The target is a DUF600 family protein from Eubacteriales: MKGFEDAFTDLQAEFVSLCMEYTNGNVDKIYIYIYQDTSQKMFNAIFVKGNDVIPAGNFADDEASDEFLSIGTKDINKLVELCDSYQQKCPNEYKLEFDVATHKFDASYRYDNYTKSGISPVSELMSWYGEIKKMV

The starting binder is a nanobody, numbered sequentially rather than by an antibody scheme: QVQLVESGGGMVQPGGSLRLSCAASGYTFSYYWMSWVRRAPGKGPEWVSTISRDGDYINYADSVKGRFTISRDNAKNTLYLQMNSLKPEDTALYYCAALQGWYNILHWGQGTQVTVSS

The nanobody's CDR3 lies against a target strand containing M42, F43 and N44 and reaches a helix bearing D66, L69 and S70. CDR1 meets the target's acidic D62, while framework residues, including W108, cover a largely hydrophobic patch around target M126 and Y129. All structures and binding changes here come from computation, not experiment. Each variant is built from and compared with the reference, the best design so far.

What happens when CDR1 takes Y27K and CDR3 takes N104F? Predicted binding is far weaker. In the reference, Y27 rests against target D62, while N104 touches target M42 and hydrogen-bonds to N44 and the F43 backbone. A phenylalanine side chain cannot make those bonds, a plausible cost, but the variant has no reliable pose and either substitution could be responsible.

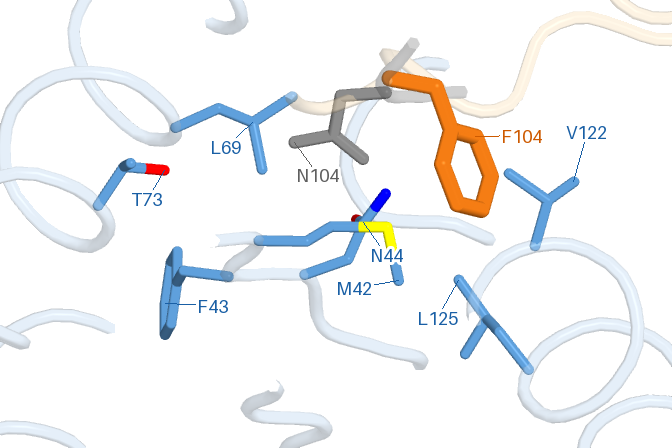
N104F is shown near target M42, F43 and N44, with the old side chain gray, the new one orange and target residues blue. Dashes in these pictures mark polar contacts in a single prediction; the text counts only contacts that most of the models share.

How does the pair Y27M and N104I fare? It also gives far weaker predicted binding, with no dependable placement on the target. Isoleucine is smaller than phenylalanine but equally unable to replace the amide's hydrogen bonds. If position 104 is the cause, lost polarity may matter more than bulk.

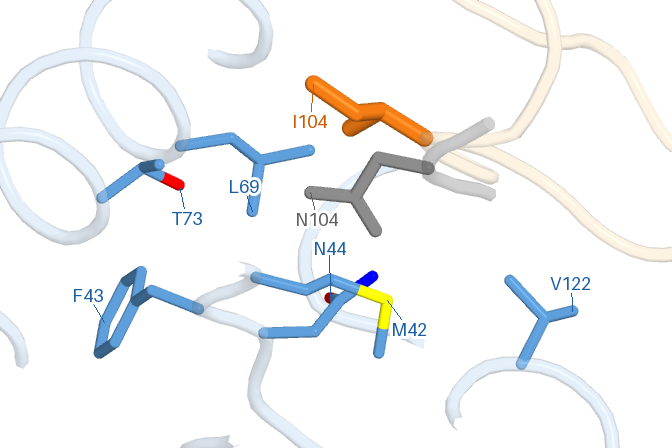
N104I is laid onto the earlier design's pose beside target M42, F43 and N44.

What about two polar substitutions in CDR3, Y103N and N104T? Predicted binding is weaker, so the starting design remains the reference. Y103 only grazes target K41, M42, T73 and V122, and has little contact to lose. Threonine at 104 can hydrogen-bond, but its short, branched side chain may not reach asparagine's partners. The pose is too uncertain to check this.

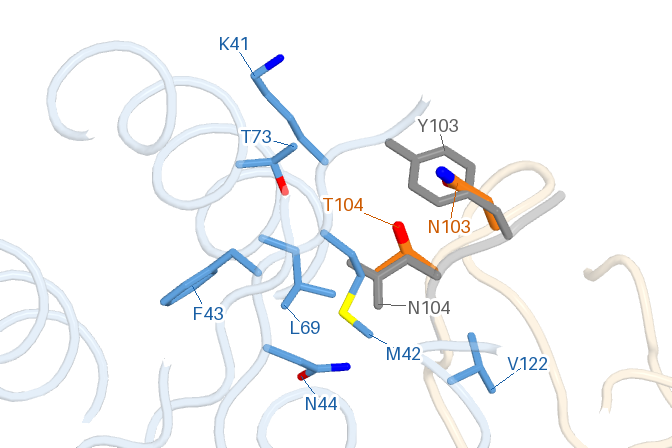
Y103N and N104T appear with target K41, M42, F43 and N44.

And Y103N by itself? Predicted binding is far stronger, and this variant becomes the reference. N103 hydrogen-bonds to target Q40 and the K41 backbone, suggesting that a compact amide suits this strand better than a loosely held ring. Binder W102 now also leans on target Q40, while Y32 gains a hydrogen bond to target D62 and T28 loses one. The previous variant differs from this one only by N104T, so that substitution is costly when N103 is present.

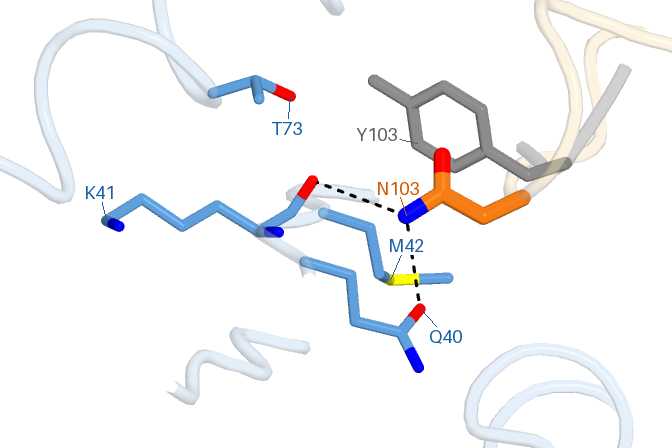
Y103N is shown with target Q40, K41 and M42.

With N103 in place, what do T28N in CDR1 and N104F do? They make predicted binding far weaker, leaving no trustworthy pose. In the reference, T28 bonds to target D62 through its backbone, which asparagine could in principle preserve. Losing N104's bonds to the target strand is therefore the likelier explanation, though the pair does not isolate it.

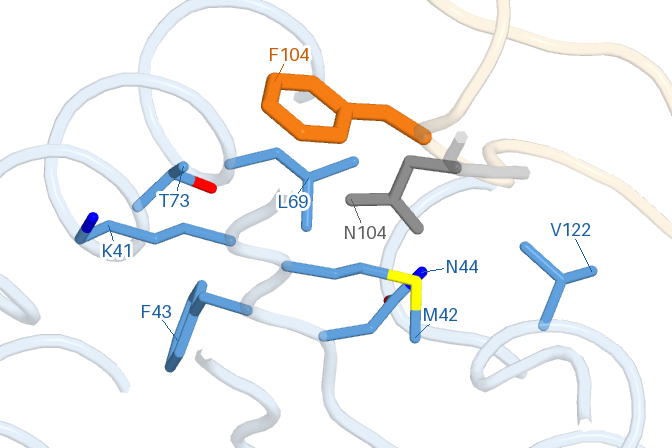
N104F is drawn among target M42, F43, N44 and L69.

What follows from Y31R in CDR1 together with Q100Y in CDR3? Predicted binding is stronger, and both are carried forward. Y31 has no consistent contact, whereas the positively charged R31 forms a salt bridge with target D66. Q100 hydrogen-bonds to target D66 and S70 and touches L69; Y100 lies across all three and bonds to the D66 backbone. Binder T28 and Y32 gain hydrogen bonds to target D62 and D66 respectively, while binder V2 and Y27 lose contacts. Charge pairing, broader packing or both could explain the gain.

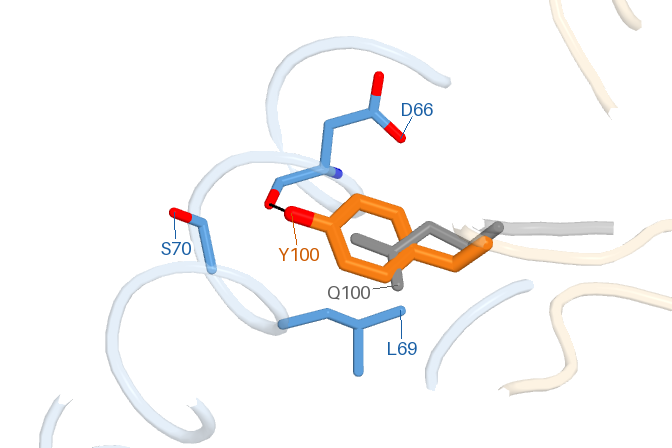
Q100Y is shown against target D66, L69 and S70.

Suppose Y100E is combined with N104F: what then? The result is far weaker predicted binding, without a credible pose. Glutamate removes the ring from the target helix and would bring a negative charge near target D66. That seems unfavorable, but every variant with N104F has fared as poorly, so glutamate's share is unknown.

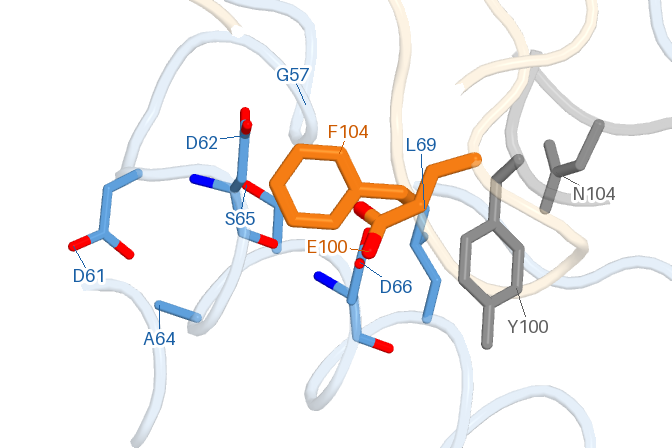
Y100E and N104F are laid onto the earlier design's pose, with target D62, S65, D66 and L69.

What is the effect of Y32D alone in CDR1? Predicted binding becomes far weaker. Y32 sits against target D62 and D66 and hydrogen-bonds to the latter. Aspartate gives up that ring and would put a carboxylate beside two others. Lost packing and charge repulsion are both reasonable inferences, although the variant cannot be placed with confidence.

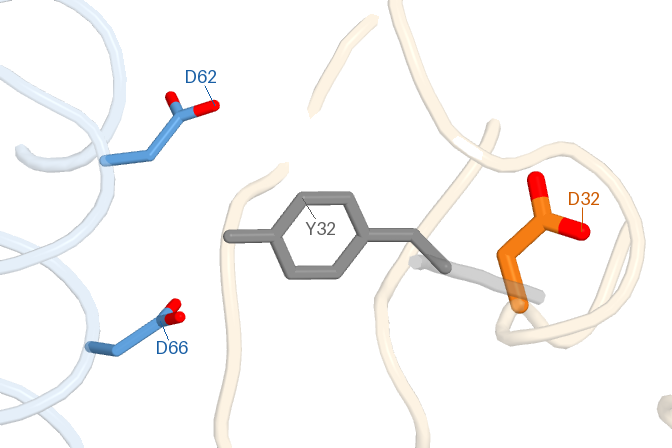
Y32D appears beside target D62 and D66.

How do T28S and N103H compare with the reference? Their predicted binding is weaker. S28 keeps the backbone bond to target D62 but lacks threonine's side-chain bond. H103 still bonds to the target's K41 backbone but not to Q40, perhaps because its ring positions polar atoms differently from an amide. Neighboring binder residues Y100, W102 and N104 also lose contacts, and the cost cannot be divided between the substitutions.

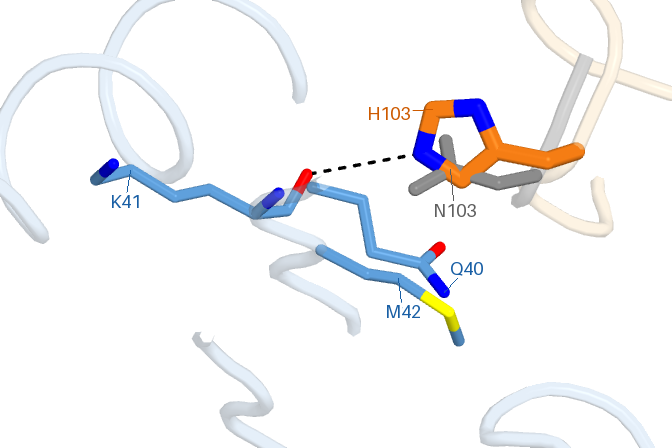
N103H is shown with target Q40, K41 and M42.

What if CDR3 carries N104T and L106S? Binding is predicted to be far weaker, and no reliable pose emerges. N104T has already proved costly, probably by disturbing bonds to target F43 and N44. L106 only brushes the target around G57, S65 and L69 in this reference, though a small polar serine could still remove useful hydrophobic cover.

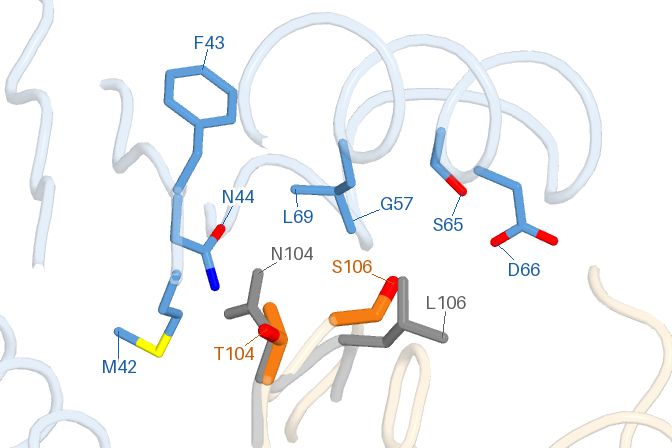
N104T and L106S are drawn with target F43, N44, G57, S65 and L69.

Where do Y27N and L106Y leave the design? Predicted binding is weaker. Y106 makes more contact than leucine, lying against target D66 and L69 and hydrogen-bonding to D66. In CDR1, however, N27 has no lasting contact, T28 loses its backbone bond to target D62, and Y32 trades its bond to target D66 for one to D62 while losing packing there. Y106 may compete with Y32, or N27 may unsettle the loop. New contacts at one position need not improve the whole interface.

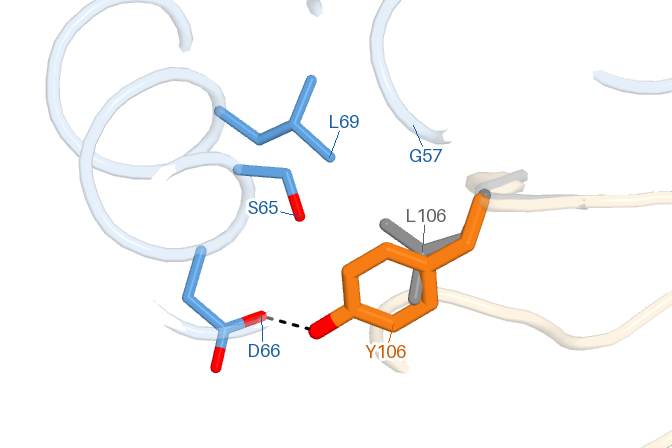
L106Y is shown near target G57, S65, D66 and L69.

What does Y27V do on its own? Predicted binding is essentially unchanged, and the reference keeps Y27. Both tyrosine and valine only skim target D62. Binder T28 loses its hydrogen bonds to that residue, while Y32 exchanges packing against it for a hydrogen bond. The ring at 27 thus appears dispensable here.

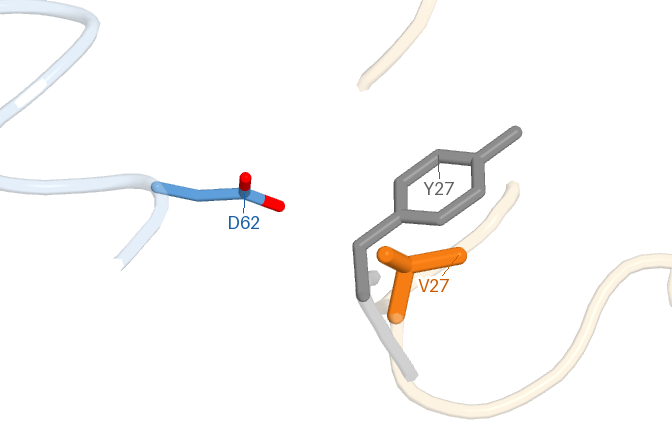
Y27V appears next to target D62.

What comes of N103D with I105T in CDR3? Far weaker binding is predicted. In the reference, N103 bonds to target Q40 and K41, while I105 nestles against target V122 and M126 and bonds through its backbone to N44. The variant adopts a different pose in which neither new residue holds a steady contact. Aspartate lacks the amide's hydrogen-bond donor, and threonine offers less hydrophobic surface, so either could dislodge the loop.

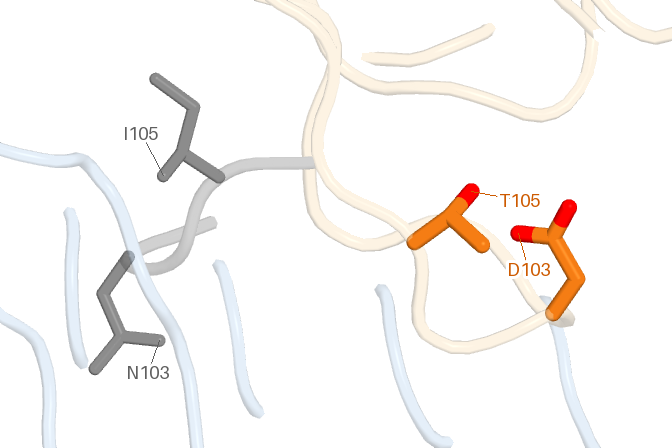
N103D and I105T are shown with the old binder laid onto the new pose and no target residue near enough to draw.

How does the design respond to N104G and H107S in CDR3? Predicted binding is far weaker, with the pose left uncertain. Glycine removes the side chain facing the target strand and makes the backbone more flexible. Serine is probably too small to replace H107, which lies against target G57 and N58 and hydrogen-bonds to N58. Either loss could contribute.

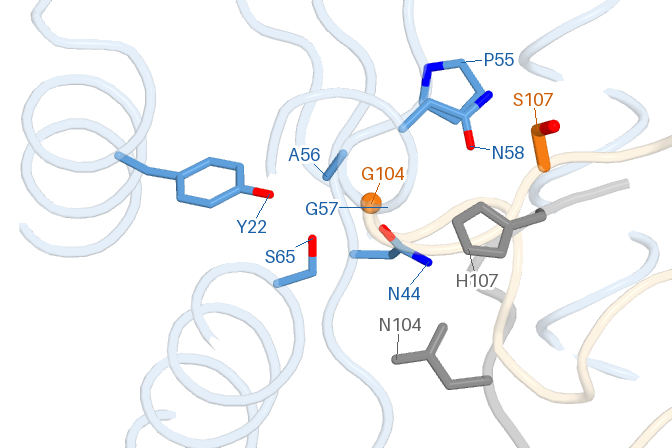
N104G and H107S are laid onto the earlier design's pose near target N44, G57 and N58.

What does the single substitution Y100N bring? It brings far weaker predicted binding. N100 hydrogen-bonds to target D66 and still touches L69, but the packing against D66 and S70 is gone, along with the bond to the D66 backbone. Binder W102 and N104 also lose some packing. This helix seems to reward a broad side chain more than a short polar one.

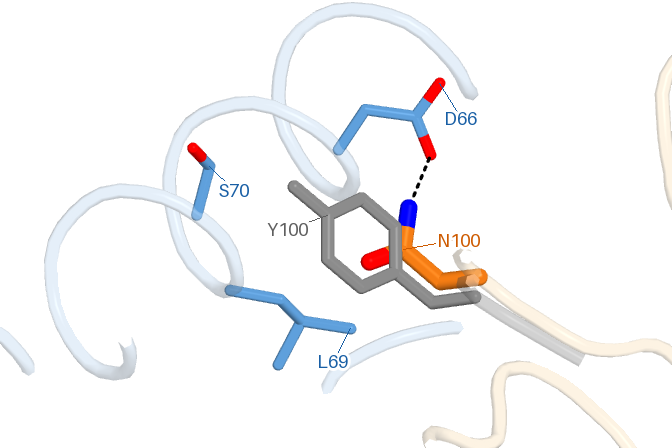
Y100N is drawn with target D66, L69 and S70.

What happens with W33A in CDR1 and Y100F? Predicted binding is stronger, and both enter the reference. F100 covers target D66, L69 and S70 without tyrosine's hydrogen bond, suggesting that the ring matters more than the hydroxyl. Binder V2 gains packing against target N58, and L106 against target L69. Neither W33 nor A33 makes a consistent contact, so any effect there is probably indirect. The contacts do not reveal which substitution produces the gain.

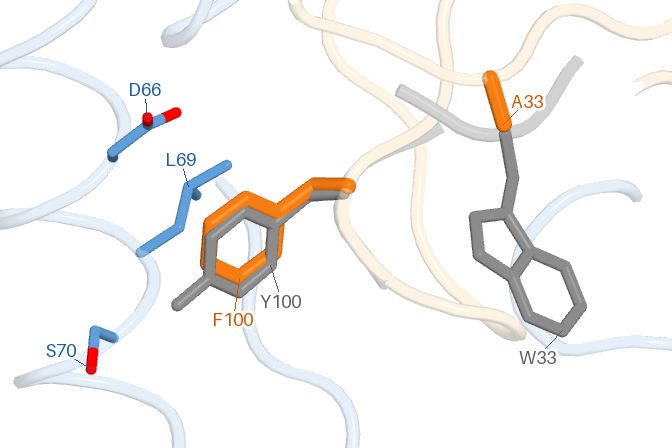
Y100F and W33A are shown with target D66, L69 and S70.

The best design overall carries Y31R, W33A, Q100F and Y103N, with a confidently modelled interface and far stronger predicted binding than the start: QVQLVESGGGMVQPGGSLRLSCAASGYTFSRYAMSWVRRAPGKGPEWVSTISRDGDYINYADSVKGRFTISRDNAKNTLYLQMNSLKPEDTALYYCAALFGWNNILHWGQGTQVTVSS

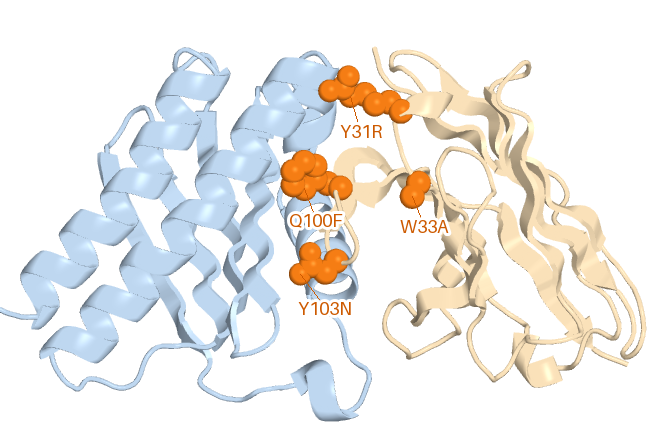
The whole final complex has the target in pale blue, the binder in pale orange and side chains that differ from the start as orange spheres.

Along the target strand from Q40 to N44, the predictions favor compact, neutral amides at binder positions 103 and 104. Every variant replacing N104 has weaker predicted binding, though always with a second substitution. On the target helix at D66, L69 and S70, they favor an aromatic ring at binder position 100, with no need for a hydroxyl. Beside the acidic target D62 and D66, they favor Y32 and, on evidence from paired substitutions, T28 and a positive R31.

The favored design also keeps hydrophobic I105 and W108 over the target's M126 patch, L106 beside target L69, and H107 against target N58, although none is tested alone. Binder position 27 tolerates valine, and position 33 does not need tryptophan. The predictions argue against a short polar residue at 100, acidic residues facing the target's aspartates, and substitutions that give up the hydrogen bonds to its strand.